Residue swaps at the antibody interface of a Geodermatophilus zinc-finger protein

The most distinctive feature of this site is a cysteine, set in a loop of the target and followed by a glycine, with leucines close by in the sequence. In zinc-finger proteins such cysteines commonly help to hold a zinc ion. The target was a zinc-finger protein from Geodermatophilus, and the sequence shown may be one domain of it.

The target sequence was: MSAPTVAATVVAARSRAHGPTTALWHAVSLHRPTAEVDGACELTLCGSLARIDVDQPWPTPARDVCPACVVLTR

The binder was an antibody Fv, a paired VH and VL, numbered sequentially along each chain. The starting design was: VH: QVQLKESGPGLVAPSQSLSITCTVSGFSLSRYVMHWVRQPPGKGLEWLGVILIYDRKKYNSALMSRLSINRDNSKSQVFLKLNSLQTDDTAIYYCARMGPGDSLYFDYWGQGTLVTVSA VL: DIQMTQSPASLSASVGETVTITCRASENIGNLLAWYQHKQGKSPQLLVYNADNLFEGVPSRFSGSGSGTQFSLKINSLQPEDFGSYYCQHSYKLPLTFGGGTKLEIK

Both the structures and the verdicts on binding came from computed models of the complexes, not from any measurement.

The cysteine is C46. In the starting model, V33 and M98 of VH lay against it, while R31 and I53 of VH covered the neighbouring target residue L43. The third heavy-chain loop, CDR-H3, ran along target residues P67, A68, V71 and L72, where L104 of VH made the broadest apolar contact. K58 of VH reached the end of the target chain at R74. VL contributed less, chiefly through L32 against P67 and L94 against V71. Each design below was compared with the best one so far, called the reference.

1. The first design carried the swap K58Y in CDR-H2 of VH. With it, binding was predicted to decrease relative to the reference, which was kept. The side chain of K58 had hydrogen-bonded to the backbone of target R74, whereas Y58 could not be placed with confidence. The probable reason is the loss of that polar contact, for which the model showed no clear replacement.

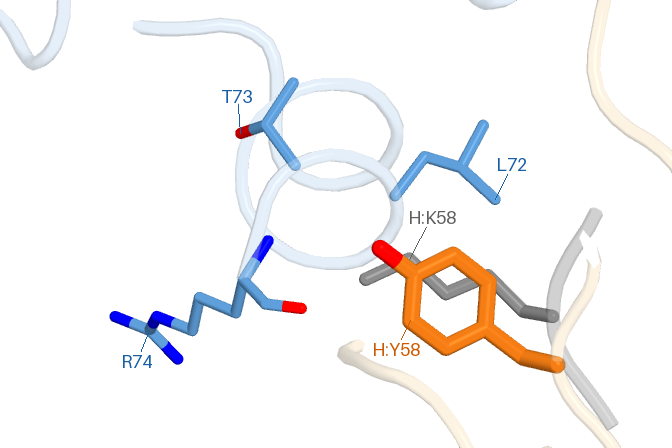
Close-up of VH K58Y laid onto the earlier design's pose, with the old side chain in gray, the new one in orange and target residues L72, T73 and R74 in blue. These views use one predicted model apiece and draw its polar contacts as dashes; the discussion ignores those that don't recur across predictions.

2. The next design carried L104I in CDR-H3 of VH. The swap was predicted to boost affinity, and the design became the new reference. Both the leucine and the isoleucine rested against target A68, V71 and L72, and a contact between VH Y54 and target S29 disappeared. The two side chains are equally apolar and similar in size, so the listed contacts do not explain the gain.

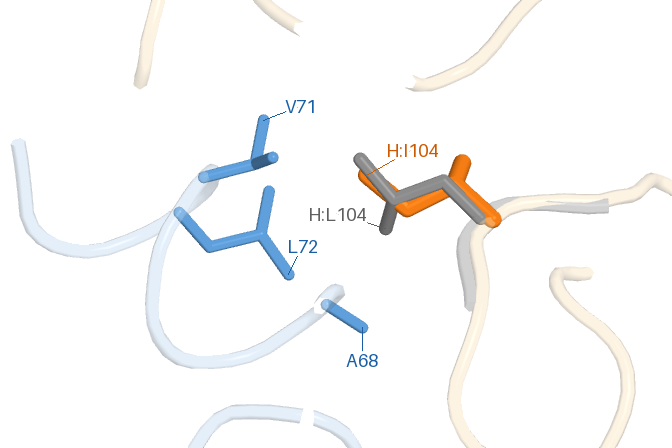
Close-up of VH L104I beside target residues A68, V71 and L72.

3. It was S103Y, in CDR-H3 of VH, whose consequences were modelled next: predicted binding held level, and the reference stayed in place. S103 had come only marginally near target A68, while Y103 lay against P67. The larger aromatic ring found an apolar neighbour, but this apparently added little to the predicted binding.

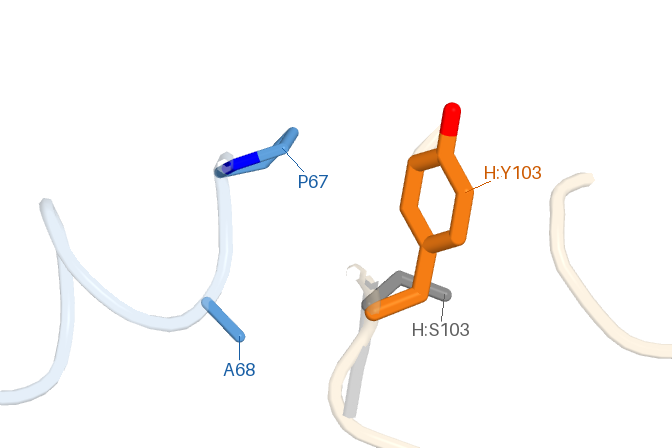
Close-up of VH S103Y beside target residues P67 and A68.

4. The following design carried Y92F in CDR-L3 of VL. Judged against the reference, it was predicted to confer no change in binding, and it was not carried forward. The backbone of Y92 had hydrogen-bonded to target R74; F92 merely came near V71 and R74. Since the lost bond belonged to the backbone, it was not a direct loss of the tyrosine hydroxyl, and neither feature appears critical here.

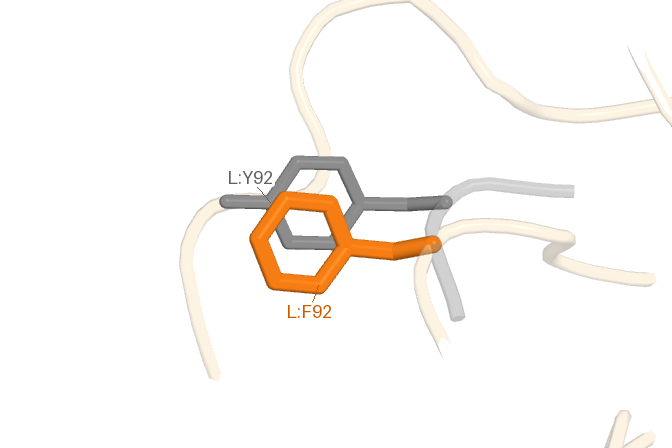
Close-up of VL Y92F, with no target residue close enough to be drawn.

5. Two swaps in VH were then combined, I53Y in CDR-H2 and D102L in CDR-H3. With I53Y/D102L, binding was expected to decrease relative to the reference, which was retained. Position 53 kept its contact with target L43 but exchanged G47 for L45. Position 102 stayed against L24 and kept its backbone-to-backbone hydrogen bond with A68. Y54 of VH regained S29, but V33 lost C46, which may have contributed to the decline. The two swaps cannot be judged separately.

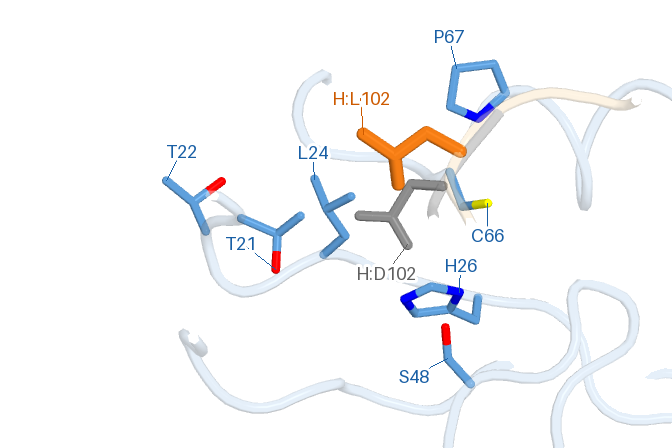
Close-up of VH D102L beside target residues including L24, S48, C66 and P67.

6. Four VH swaps followed together: R56E and K58L in CDR-H2, G101V and I104V in CDR-H3. The combination was predicted to reduce affinity, and the reference was unchanged. E56 formed a hydrogen bond to target S29, where R56 had only approached L45. L58 gave up the bond to the R74 backbone and lay against L72 instead. V101 made no lasting contact, G101 having been marginally near S48. V104 kept A68 but lost V71 and L72, plausibly because valine is smaller than isoleucine. No single swap can be blamed.

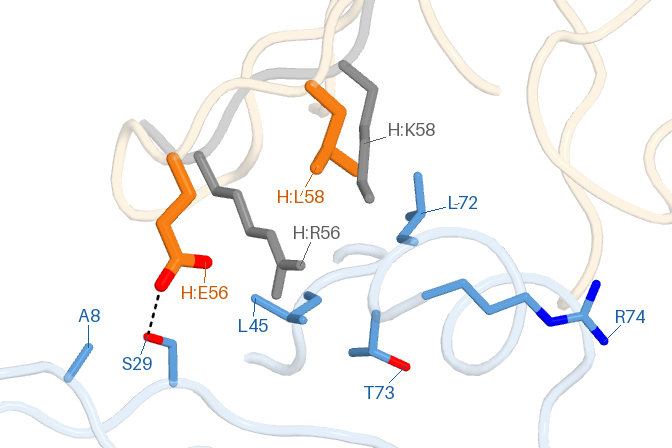
Close-up of VH R56E and K58L beside target residues including S29, L45, L72 and R74.

7. It was R31K in CDR-H1 of VH, with L94G in CDR-L3 of VL, whose effect was modelled next: predicted binding worsened greatly, and the reference was kept. R31 had lain against target L43 and L94 against V71, but neither replacement could be placed reliably. Glycine has no side chain with which to replace leucine's apolar contact, a likely part of the loss. The share due to R31K remains unknown.

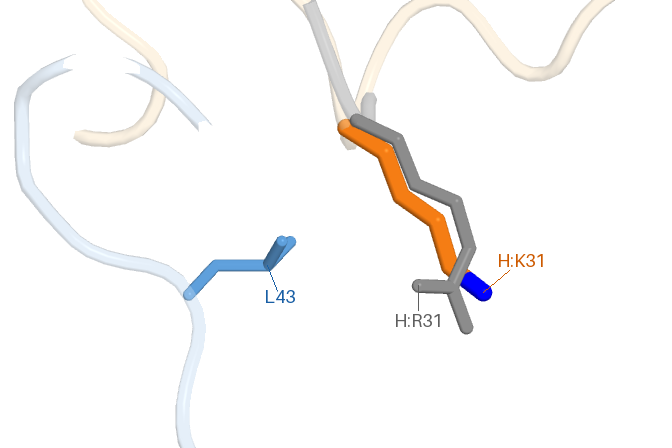
Close-up of VH R31K laid onto the earlier design's pose, beside target residue L43.

8. The next pair was S103M in CDR-H3 of VH and L94Y in CDR-L3 of VL. Judged against the reference, S103M/L94Y was predicted to confer severely diminished binding, and it was set aside. S103 had made only a marginal approach to target A68, while L94 had covered V71; both new side chains lacked a dependable position. Tyrosine is larger and more polar than leucine, which may have suited the apolar surface at V71 poorly, though the pair does not isolate it.

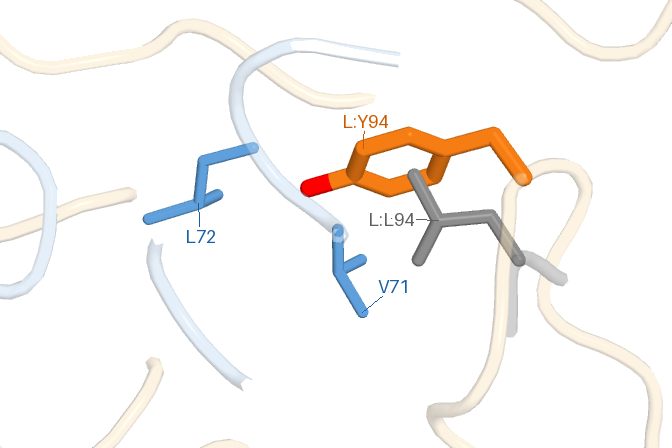
Close-up of VL L94Y beside target residues V71 and L72.

9. VL position 94 was then changed alone, by L94F. Binding was expected to decrease relative to the reference, which remained in place. F94 kept the contact with target V71 and added L72. Elsewhere, VH Y54 gained S29, but V33 lost C46 and I53 lost G47. The bulkier ring may have gained local contact at the expense of the fit across VH.

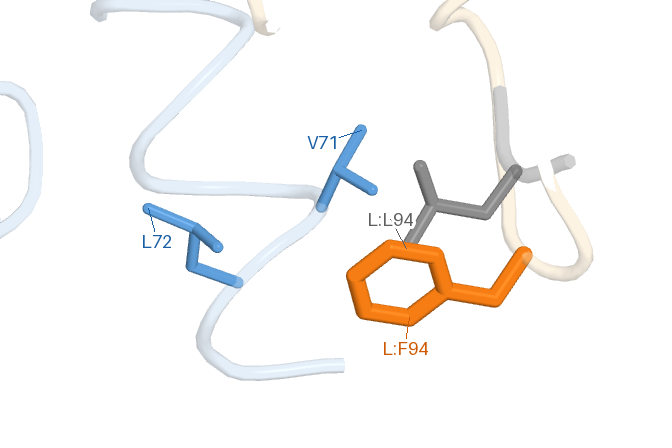
Close-up of VL L94F beside target residues V71 and L72.

10. The following design carried S30D in CDR-H1 of VH. The swap was not predicted to alter affinity, and the reference stood. Both serine and aspartate came only marginally near target L43. With so little contact before or after, the added negative charge probably had little to act upon.

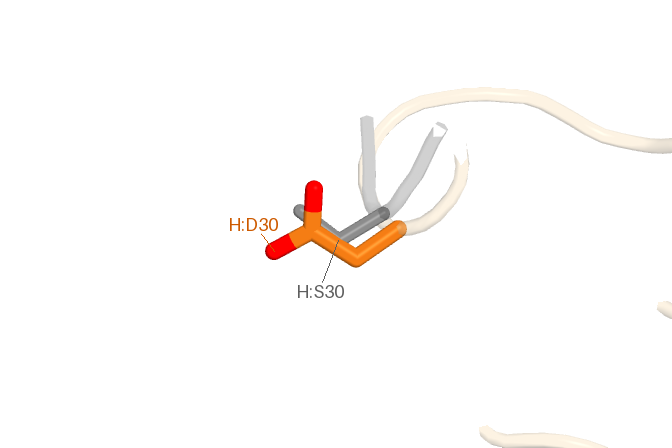
Close-up of VH S30D, with no target residue close enough to be drawn.

11. It was L52I/Y54L, both in CDR-H2 of VH, whose consequences were modelled next: predicted binding held level, and the pair was not adopted. I52 kept the contacts of L52 with target L45 and L72, as might be expected of two apolar side chains of similar size. Y54 had rested against H31, whereas L54 rested against S29. I53 lost its contact with G47, without a visible net cost.

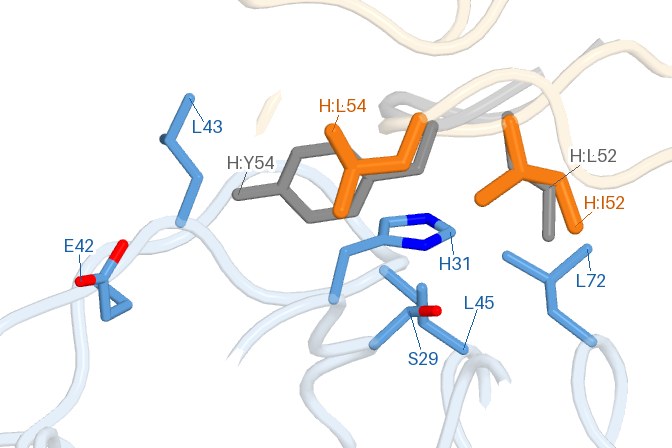
Close-up of VH Y54L and L52I beside target residues including S29, H31, L45 and L72.

12. The next VH pair was R31S in CDR-H1 and K58F in CDR-H2. Judged against the reference, R31S/K58F was predicted to confer greatly diminished binding, and the reference was retained. R31 had covered target L43, and K58 had hydrogen-bonded to the backbone of R74; neither replacement settled into a reliable position. Phenylalanine's side chain cannot form the hydrogen bond that lysine made, a probable contributor, but the effect of R31S was not separated.

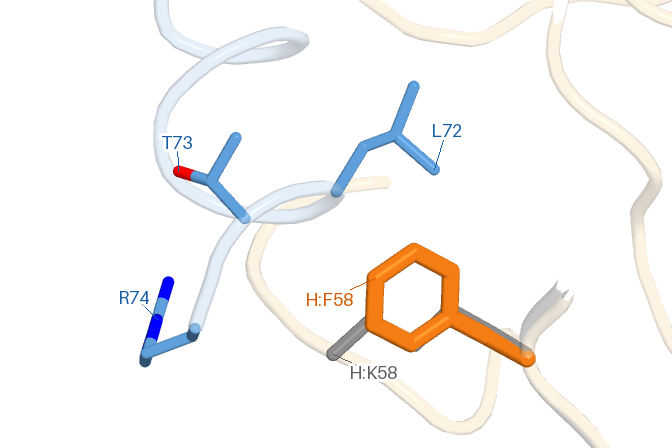
Close-up of VH K58F laid onto the earlier design's pose, beside target residues L72, T73 and R74.

13. Two further swaps were made in CDR-H2 of VH, L52M and R56F. With L52M/R56F, binding was expected to increase relative to the reference, and this design replaced it. M52 kept target L72 but lost L45. F56 lay against S29 and L45, where R56 had only approached L45, and VH V50 gained L72. An apolar aromatic ring plausibly suits L45 better than a charged side chain, although the pair shares the credit.

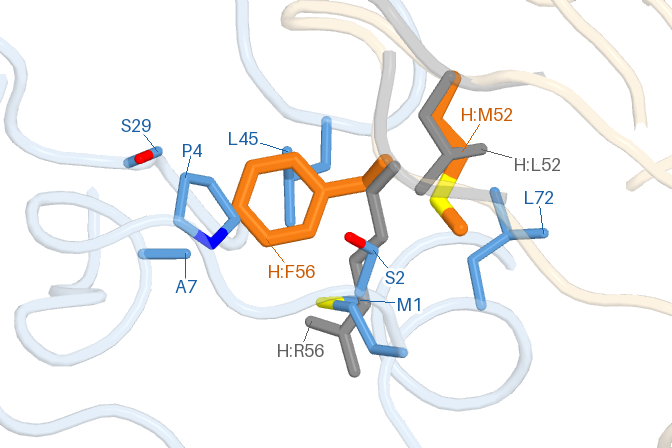
Close-up of VH R56F and L52M beside target residues including S29, L45 and L72.

14. Four VH swaps were then combined: S30A in CDR-H1, I53P in CDR-H2, and M98K and S103T in CDR-H3. Together they were predicted to boost affinity, and the design became the reference. A30 remained marginal to target L43. P53 kept L43 and L45 but lost T44 and G47. K98 stayed against C46 and added a side-chain hydrogen bond to its backbone, while T103 reached P67. M52 gained L45, Y54 gained L43, and VL L32 lost P67. The new polar contact at C46 may have helped, but the four effects cannot be divided.

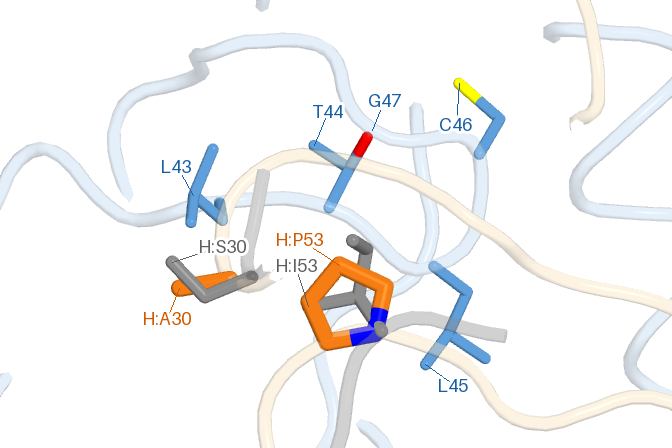
Close-up of VH I53P and S30A beside target residues L43, T44, L45, C46 and G47.

15. It was P53V in CDR-H2 and I104L in CDR-H3, both in VH, whose effect was modelled next: predicted binding worsened, and the reference was kept. V53 still covered target L43 and L45, and L104 still covered A68, V71 and L72. K98, however, lost both its hydrogen bond to the C46 backbone and its contact with that residue. This may account for part of the decline, which belongs to the pair.

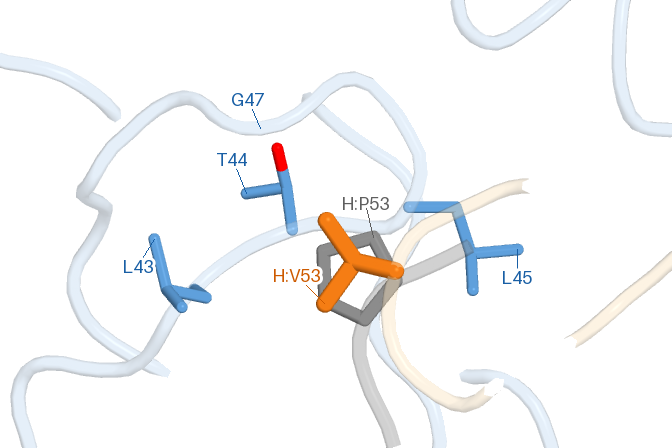
Close-up of VH P53V beside target residues L43, T44, L45 and G47.

16. The next VH pair was Y32R in CDR-H1 and K58R in CDR-H2. Judged against the reference, Y32R/K58R was predicted to confer improved binding, and it was carried forward. Position 32 made no lasting contact with the target before or after. K58 had touched T73 and hydrogen-bonded to the R74 backbone; the side chain of R58 bonded to the backbones of both L72 and R74. Arginine keeps the positive charge and offers more hydrogen-bonding groups, a likely advantage, though the pair was not separated.

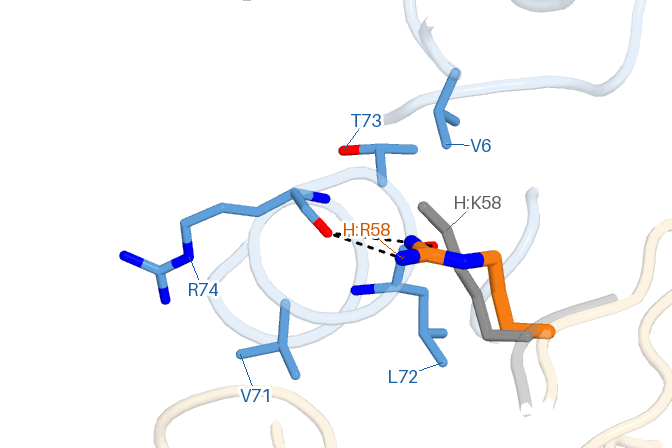
Close-up of VH K58R beside target residues V6, V71, L72, T73 and R74.

17. Two swaps in CDR-H3 of VH followed, G101P and I104L. With G101P/I104L, binding was expected to fall far below that of the reference, which was retained. The whole binder adopted a different pose: P101 lay against target A40, and L104 moved from A68, V71 and L72 to L43 and L49. Proline is more rigid than glycine and may have disturbed the loop, but the pair leaves the cause open.

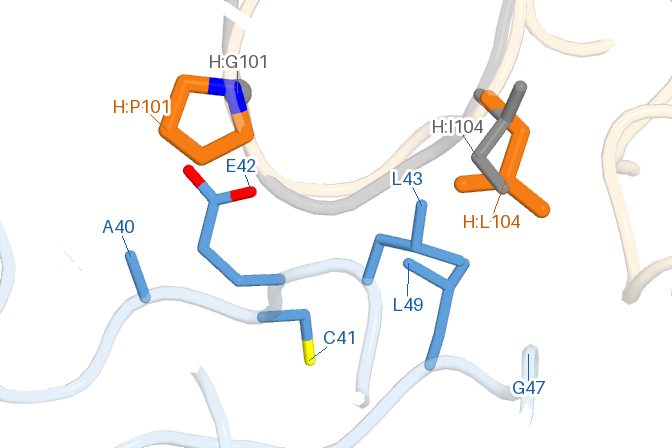
Close-up of VH I104L and G101P, with the old binder laid onto the new pose, beside target residues including A40, L43 and L49.

18. The last design carried R31P in CDR-H1 and T103V in CDR-H3 of VH. The pair was not predicted to alter affinity, and the reference stood. P31 kept the contact with target L43. V103 rested against P67, where T103 had only come near P67 and A68. Retaining these modest apolar contacts is consistent with the level result.

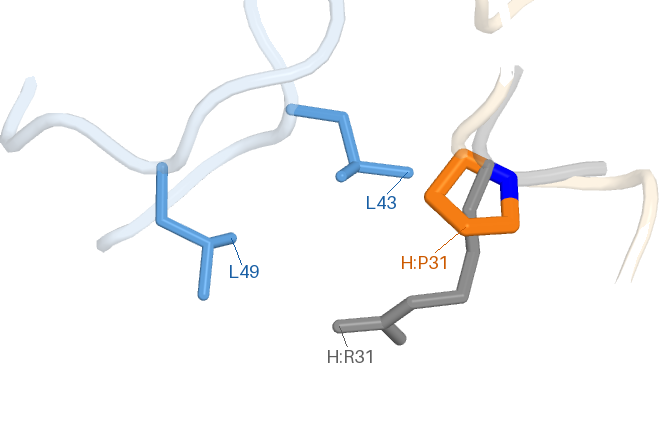
Close-up of VH R31P beside target residues L43 and L49.

The best design overall was therefore the one that introduced Y32R/K58R, predicted to bind far better than the starting design. Its sequence was: VH: QVQLKESGPGLVAPSQSLSITCTVSGFSLARRVMHWVRQPPGKGLEWLGVIMPYDFKRYNSALMSRLSINRDNSKSQVFLKLNSLQTDDTAIYYCARKGPGDTIYFDYWGQGTLVTVSA VL: DIQMTQSPASLSASVGETVTITCRASENIGNLLAWYQHKQGKSPQLLVYNADNLFEGVPSRFSGSGSGTQFSLKINSLQPEDFGSYYCQHSYKLPLTFGGGTKLEIK

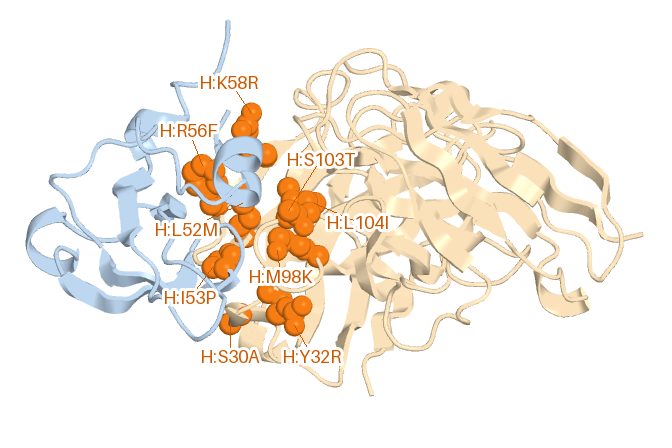
The whole final complex, with the target in pale blue, the binder in pale orange and the side chains that differ from the start as orange spheres.

What the predictions favored was an apolar surface edged with a few well-placed polar contacts. At VH 58 they favored a basic side chain reaching the backbone at the end of the target chain: tyrosine alone was worse, and leucine and phenylalanine appeared only in losing combinations. Arginine came with a gain, shared with Y32R. At VH 104, isoleucine against A68, V71 and L72 was favored over leucine in the one direct comparison; later returns to leucine, and the swap to valine, lost in company.

VL 94 favored leucine against V71. Phenylalanine alone was worse, and glycine and tyrosine each belonged to a much worse pair. VH 52 accepted leucine, isoleucine or methionine, all apolar, facing L72 and often L45. Phenylalanine at VH 56, proline at 53 and lysine at 98 all arrived in winning combinations, so their separate worth is unproven; they covered L45, L43 and C46 respectively.

Other positions seemed more forgiving. S30D and S103Y in VH, and Y92F in VL, each left predicted binding level. VH 31 remains unresolved: lysine and serine sat in much worse pairs, proline in a level one. Glycine at VH 101 is best left alone, since valine and proline both appeared in losing combinations. The predictions thus advise against removing the basic group at VH 58, enlarging or emptying VL 94, or disturbing the fit of CDR-H3.